A nanobody against the tRNA-binding arm of a valyl-tRNA synthetase

The starting design is a 125-residue nanobody that sits with all three CDR loops against a largely helical surface. Its target is a valyl-tRNA synthetase tRNA-binding arm domain-containing protein from the Terrabacteria group, possibly just one domain of it. All structures and binding effects described here are computed, and none has been measured at the bench.

Target sequence: MLFMDRAELERELDRLKEELEDIKLERYFMLEKTSIHVPGHLRNKYDKEIGKIENRIEKVETELSLLL

Starting nanobody: QVQLVESGGGSVQAGGSLRLSCAASGNTYRIRIVGWFRQGPGKEREGVASIIKLDGFTYYTDSVKGRFTISQDNAKNTIYLQMNSLKPEDTAMYFCAGARPMRTPEEFFRNVDYWGRGTQVTVSS

In silico complex, binder last:
Amino acid sequence: MLFMDRAELERELDRLKEELEDIKLERYFMLEKTSIHVPGHLRNKYDKEIGKIENRIEKVETELSLLL
Amino acid sequence: QVQLVESGGGSVQAGGSLRLSCAASGNTYRIRIVGWFRQGPGKEREGVASIIKLDGFTYYTDSVKGRFTISQDNAKNTIYLQMNSLKPEDTAMYFCAGARPMRTPEEFFRNVDYWGRGTQVTVSS
């Protein structure tokens, strides 16, 4: 288990939220808008990675709430 | 700050091979697509190849398809361009480039956020 102070947790949360925003946008364009054929398993890969990031955000938010 | 540093350029005879490397350092977490451009003598800079960091999806311009291969080692924050069957018209300054979220892989060639300084490749007959 990695112990982080409040400032470190806040920076990690900001980074994770930016990363989530970015990967959702990338997913949209790769699966819905590109004119290039992309492999069919790509949807599952994006959904899995988004889920990992969302879980990390939830954990960091919980840790921050415990430091009040 | 993002820094992209190319290496591996040089002179080679036609039919030969070279492998370019591009190491990324600094605040790279928002770079989602990376790739290579080149600029030949008297020509405009053109896209060569791109790769999506998450899934490894690759895209190539027609002139290099089948001869060049882009790849990545995300643990090292490094991408590569393996150039085989080199021709004199491949002579150019080759630039590593990166972008924050792009609309599509083909749009990468018009929407670059970060540039390397370039490495020269010279192919003689």

Residues are numbered sequentially along each chain, without an antibody numbering scheme. CDR1 faces an acidic stretch of the target: binder Y29 rests against target R15 and hydrogen-bonds to E18, while binder R30 forms salt bridges with E18 and D22, and binder R32 with E26. In CDR2, I52, L54, D55, F57 and Y59 together cover target M30, I36, V38, P39, L42, K45, Y46 and E49. From CDR3, P101 lies on target D22 and L25, R103 on F29, and T104, P105 and E106 reach target M30 and the segment from T34 to I36.

Each round makes substitutions in the incumbent, the best design so far, and is judged against it.

Round 1. I52L and L54R go into CDR2 together, and predicted binding is weaker. In the incumbent, I52 touches target M30 and L54 lies against target Y46 and E49. The variant cannot be placed reliably, so its contacts are unknown. Arginine might pair with E49, but it also puts a charge where leucine covered an aromatic ring. This round cannot separate the two changes.

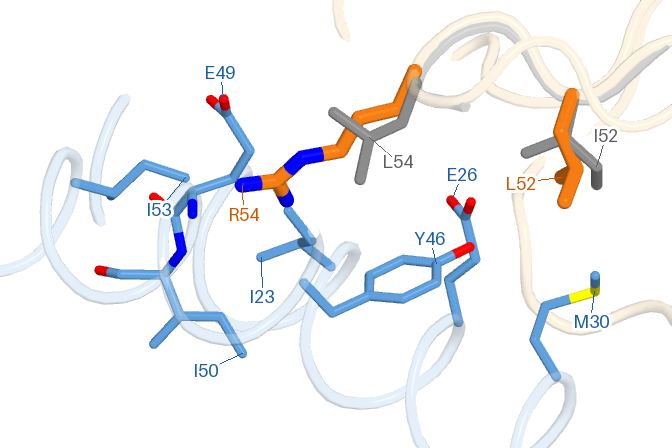
L54R and I52L, laid onto the earlier design's pose near target M30, Y46 and E49, with old side chains gray, new ones orange and target residues blue. The close-ups each come from a single predicted structure, whose polar contacts are dashed; the text follows the consensus of the predictions, so the two can differ.

Round 2. P101Q, in CDR3, comes out behind in the prediction. The proline sits against target D22 and L25, and with glutamine the model finds no convincing arrangement. Proline offers a compact nonpolar ring and restrains the backbone, and a flexible polar side chain plausibly gives up both benefits.

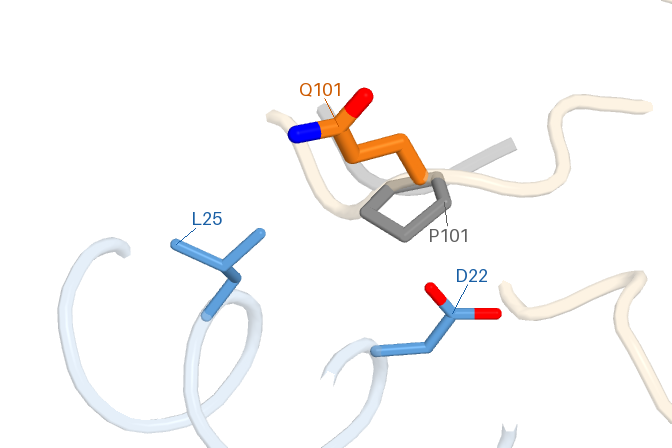
P101Q beside target D22 and L25.

Round 3. With L54F in CDR2, predicted binding is much stronger. Phenylalanine keeps the leucine's contacts with target Y46 and E49, extends to I23 and K45, and makes a backbone hydrogen bond to K45. Binder Y29 also picks up target E19. The broader ring seems to fill a space between I23 and Y46 that leucine only partly occupied. This variant becomes the incumbent.

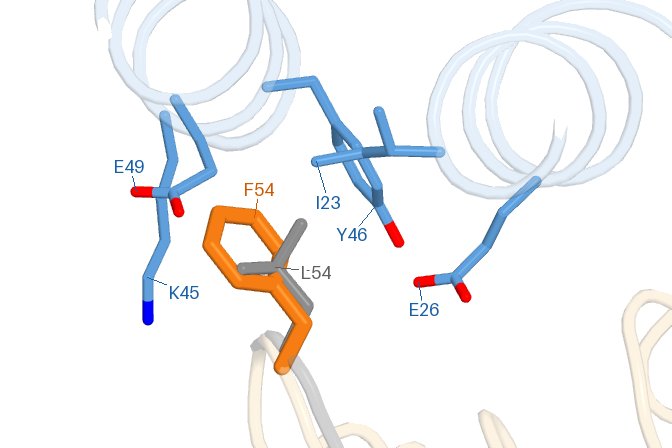
L54F among target I23, E26, K45, Y46 and E49.

Round 4. Y29W in CDR1 is paired with P105R in CDR3, and the variant falls behind in the prediction. Tryptophan lies against target R15 and E18 but lacks the tyrosine's hydrogen bond to E18 and its contact with E19. Next door, binder R30 loses its packing against E18 and its salt bridge to D22, although binder R100 now pairs with D22. R105 reaches target F29, whereas P105 has no consistent partner in the incumbent. The disturbance in CDR1 may outweigh these gains, but neither substitution is tested alone.

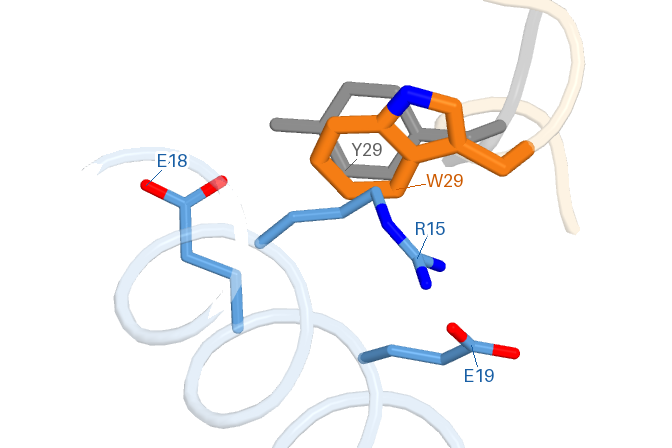
Y29W next to target R15, E18 and E19.

Round 5. P101R, in CDR3, makes predicted binding much weaker. The proline's seat on target D22 and L25 gives way to a complex the model cannot settle. An arginine beside D22 looks attractive on charge alone, but as with glutamine, losing the small rigid ring appears to matter more.

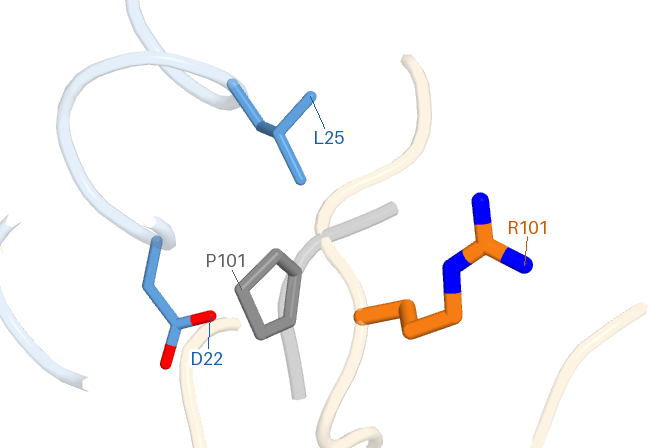
P101R with target D22 and L25.

Round 6. D55K and F57I, both in CDR2, come out far behind in the prediction. In the incumbent, D55 touches target L42 and Y46 and hydrogen-bonds to Y46, while lying close to the like charge of target E26. F57 covers target M30 and I36. No dependable binding mode emerges for the variant. Lysine would remove the repulsion, but it may fit poorly beside L42, and isoleucine may cover M30 less well than a flat ring. Either could be responsible.

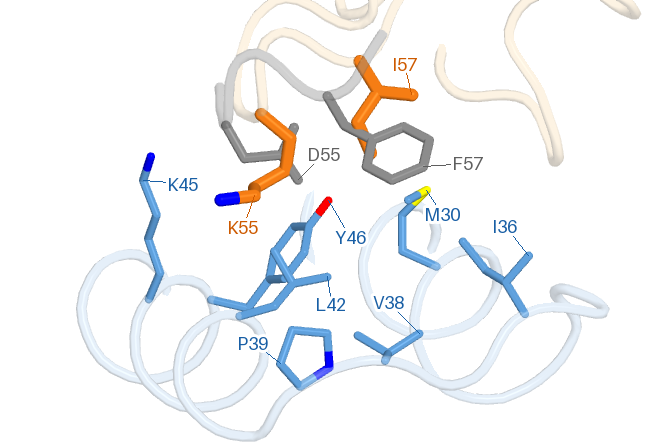
D55K and F57I near target M30, I36, L42 and Y46.

Round 7. Y59G, in CDR2, leaves predicted binding about the same. Y59 touched target I36 in the starting design but has no persistent contact in the incumbent, and glycine makes none either. Removing a whole aromatic ring with so little effect suggests that the position is peripheral. The incumbent keeps its tyrosine.

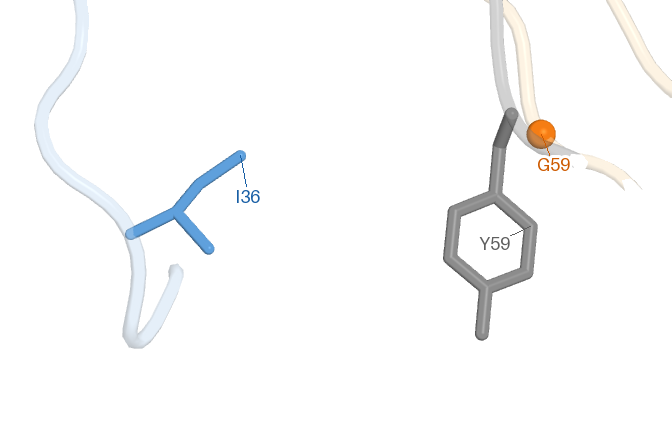
Y59G with target I36.

Round 8. M102V, in CDR3, comes out ahead in the prediction. Methionine and valine both only graze target F29, so the contacts do not explain the gain. A shorter, beta-branched residue might steady the loop beside P101, though that is conjecture. V102 joins F54 in the new incumbent.

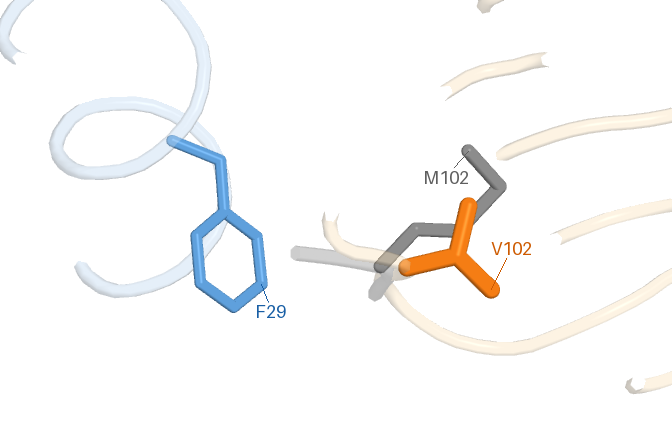
M102V beside target F29.

Round 9. Y29F and R32K are combined in CDR1, and predicted binding is far weaker. Y29 rests on target R15 and E19 and hydrogen-bonds to E18. R32 lies along target D22, I23 and E26, forming a salt bridge with E26. The variant's position on the target is uncertain. Both changes look conservative, yet phenylalanine lacks the hydrogen-bonding hydroxyl, and lysine lacks the flat guanidinium group that can grip a carboxylate while packing against its neighbors. Their separate costs are unknown.

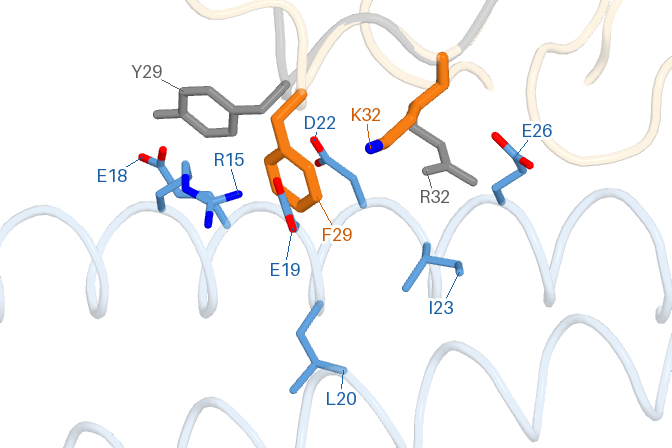
Y29F and R32K, laid onto the earlier design's pose near target R15, E18, E19, D22, I23 and E26.

Round 10. R30Y, in CDR1, weakens predicted binding. Tyrosine still touches target E18 and hydrogen-bonds to it, but a neutral ring cannot replace the arginine's salt bridges to E18 and D22. Binder Y29 also loses its hydrogen bond to E18 and its contact with E19. New contacts from binder I52 to target E26 and binder D55 to target Y46 do not make up the difference. This acidic patch appears to prefer a positive partner.

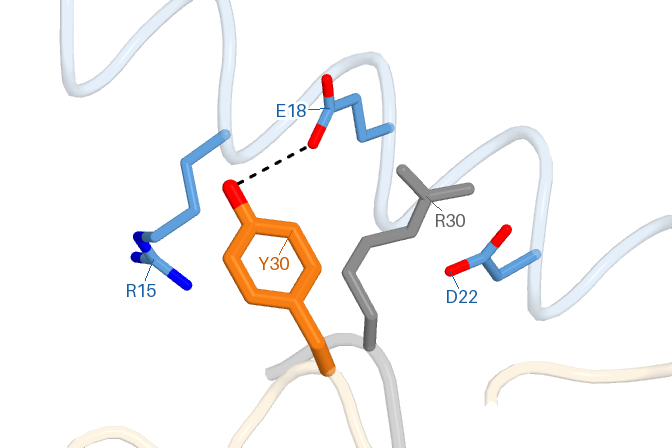
R30Y facing target R15, E18 and D22.

Round 11. I52L is made on its own in CDR2, and the prediction is essentially level. Leucine meets target M30 just as isoleucine does, so either aliphatic shape seems adequate. That points toward L54R as the trouble in round 1, though the background has since changed. I52 stays.

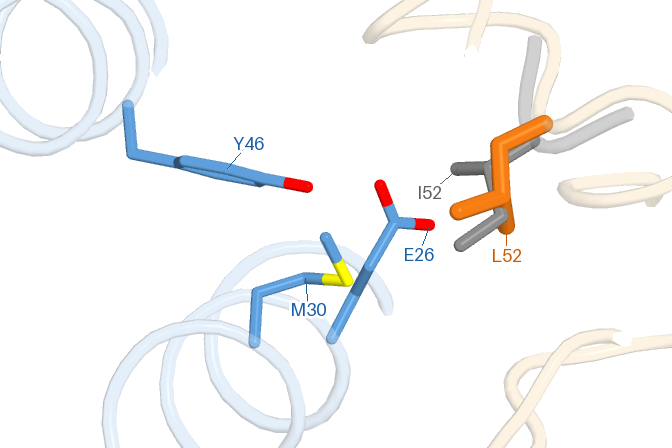
I52L near target E26, M30 and Y46.

Round 12. F54W, in CDR2, lands far behind in the prediction. Tryptophan still touches target I23, K45, Y46 and E49, and trades the backbone hydrogen bond to K45 for a hydrogen bond to E26. Beside it, binder D55 loses its contact with L42 and its hydrogen bond to Y46, and binder Y29 lets go of E19. Binder I52 and Y59 gain contacts with target E26 and I36, respectively. The likely reading is that the indole is too large, fitting only by displacing its neighbors.

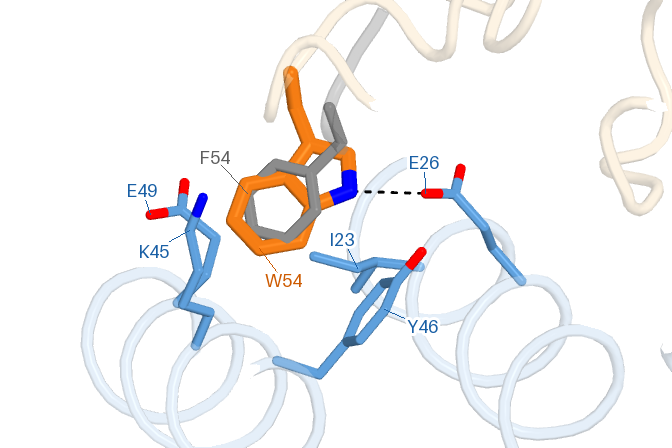
F54W among target I23, E26, K45, Y46 and E49.

Round 13. F54Y in CDR2 and R103V in CDR3 together give much weaker predicted binding. The incumbent has F54 nested among target I23, K45, Y46 and E49, and R103 lying on target F29, but the variant yields no trustworthy complex. An added hydroxyl could crowd the site at 54, consistent with the tryptophan result, and valine may be too short to reach F29. The loss cannot be assigned to either alone.

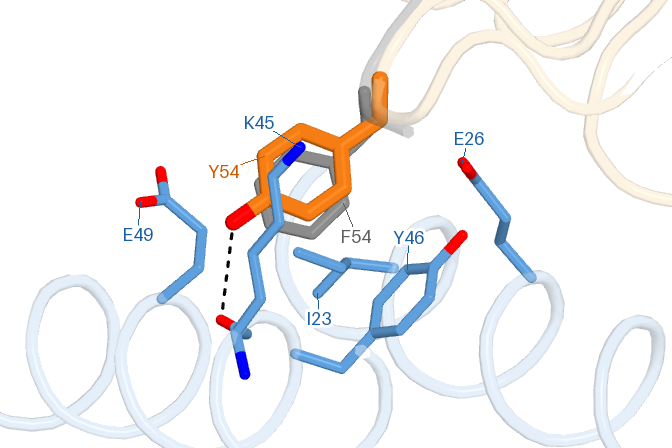
F54Y with target I23, E26, K45, Y46 and E49.

Round 14. R103K, in CDR3, makes little difference to predicted binding. Lysine lies against target F29 as arginine does. Both offer a long aliphatic stem with a positive tip, which suits an exposed aromatic ring, so the guanidinium seems dispensable here. The incumbent retains R103.

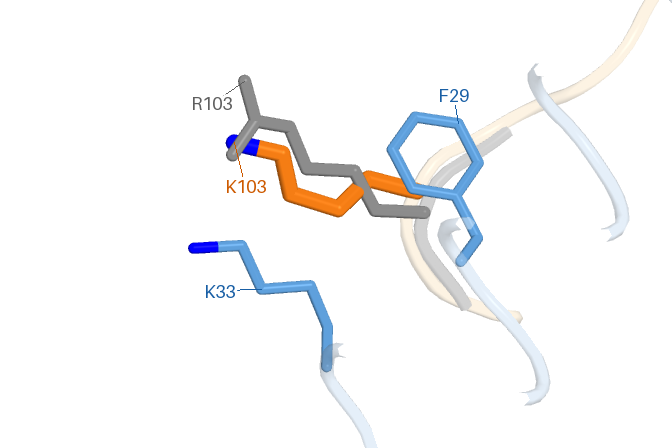
R103K beside target F29 and K33.

Round 15. R32K in CDR1, combined with R103G in CDR3, comes out far behind in the prediction. R32 spans target D22, I23 and E26 in the incumbent, and R103 covers F29. With both replaced, the model cannot locate the nanobody with any certainty. Both variants containing R32K fare badly, which casts suspicion on it, but glycine also removes the entire side chain at 103 and could be costly by itself.

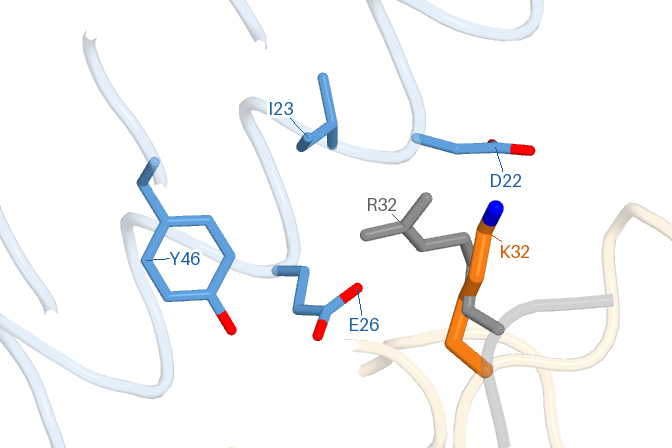
R32K near target D22, I23, E26 and Y46.

Round 16. D55V in CDR2 and P105N in CDR3 are made together, and predicted binding is stronger. Valine nestles against target L42 and Y46 and removes a negative charge from the vicinity of target E26. The aspartate's hydrogen bond to Y46 is lost, as is the backbone hydrogen bond from binder F54 to K45. Neither proline nor asparagine at 105 engages the target consistently. A small nonpolar residue at 55 is thus the more visible explanation, and differs from the long, charged lysine of round 6, but an effect of N105 on its loop cannot be excluded. Both substitutions enter the incumbent.

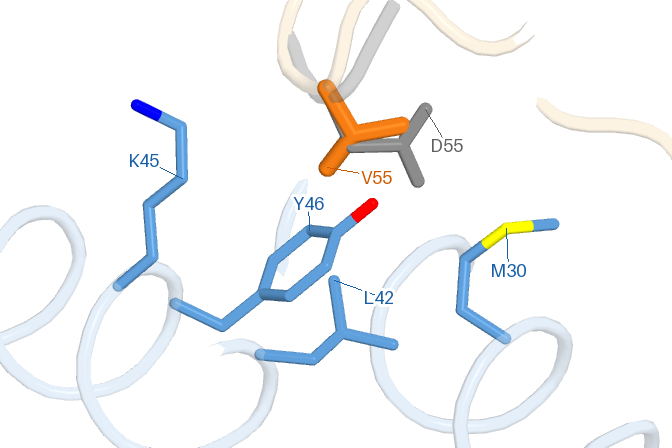
D55V near target M30, L42, K45 and Y46.

Round 17. P101K, in CDR3, makes predicted binding far weaker. The incumbent's proline touches target D22, L25, E26 and F29, and lysine retains only L25. Binder V102 now meets E26 and F29, and T104 meets F29, while R103 comes off F29 and Y29 loses its packing against E18. Together with glutamine and arginine, this suggests that long, flexible side chains cannot reproduce the proline's close fit or its hold on the loop.

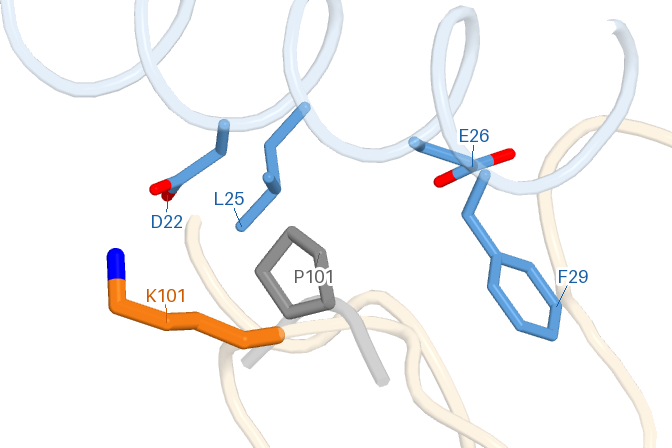
P101K among target D22, L25, E26 and F29.

Round 18. R100Y, in CDR3, finishes far behind in the prediction. The incumbent's R100 forms a salt bridge with target D22, whereas tyrosine finds no lasting partner. The nanobody also moves on the target, with binder R32 losing D22 and binder F54 losing I23 and K45. The charge pair therefore seems to help position the other loops as well.

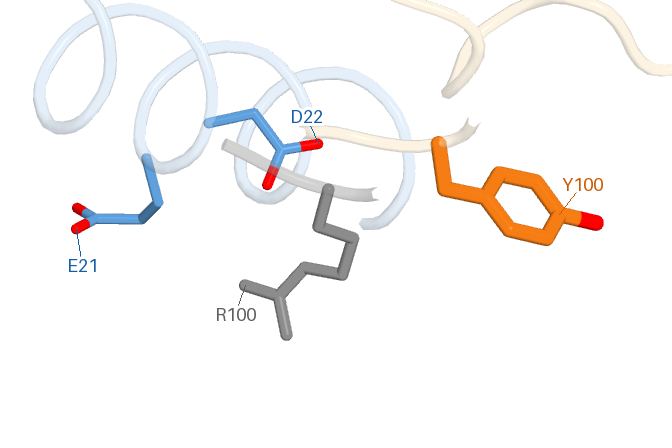
R100Y beside target E21 and D22.

Round 19. I31V, in CDR1, leaves the prediction about where it was. Although position 31 lies between two arginines that engage the target, neither isoleucine nor valine makes a regular contact there, and trimming a methyl group appears harmless. I31 is kept.

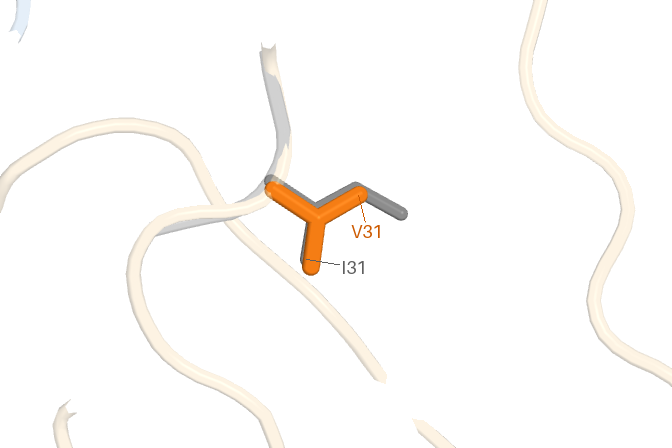
I31V, with no target residue close enough to be drawn.

The best design overall is the incumbent from round 16, carrying L54F, D55V, M102V and P105N. Its predicted binding is much stronger than that of the starting design, and its interface is modelled with confidence.

Final nanobody: QVQLVESGGGSVQAGGSLRLSCAASGNTYRIRIVGWFRQGPGKEREGVASIIKFVGFTYYTDSVKGRFTISQDNAKNTIYLQMNSLKPEDTAMYFCAGARPVRTNEEFFRNVDYWGRGTQVTVSS

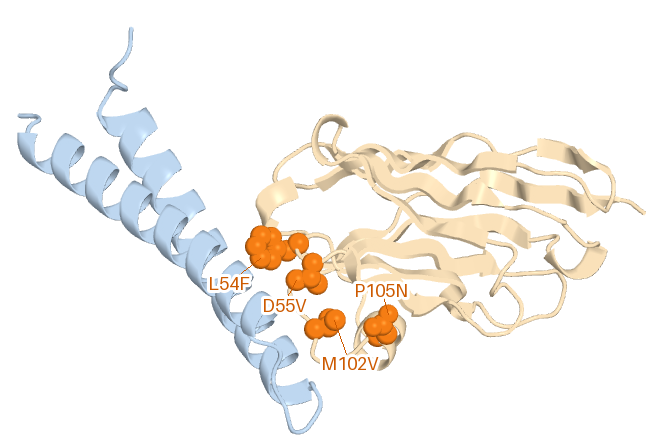
The whole final complex, with the target pale blue, the binder pale orange and the side chains that differ from the start as orange spheres.

The predictions favor a binder that meets the target's acidic helical face with positive charge. Binder R30 pairs with target E18 and D22, R32 with E26, and R100 with D22. Tyrosine is a poor replacement at either 30 or 100. Arginine at 32 and the hydrogen-bonding tyrosine at 29 also look worth keeping, although they were changed only in combinations.

In CDR2, the predictions favor nonpolar side chains of well-matched size. Phenylalanine at 54, set among target I23, K45, Y46 and E49, gives the clearest gain, doing much better than the smaller leucine or the larger tryptophan. Valine at 55 appears to suit target L42 and Y46 without placing an acid near E26. Target M30 is covered by F57 and by either isoleucine or leucine at 52.

In CDR3, the favored arrangement is proline at 101 against target D22, L25, E26 and F29, valine at 102 for reasons the contacts leave open, and a long basic residue at 103 over F29. In the final model, R103 also forms a salt bridge with target E32. Positions 31 and 59 tolerate the changes tried. What the predictions warn against is neutralizing the arginines that face D22, overfilling the site at 54, and replacing P101 with a long polar side chain, even one whose charge complements the target.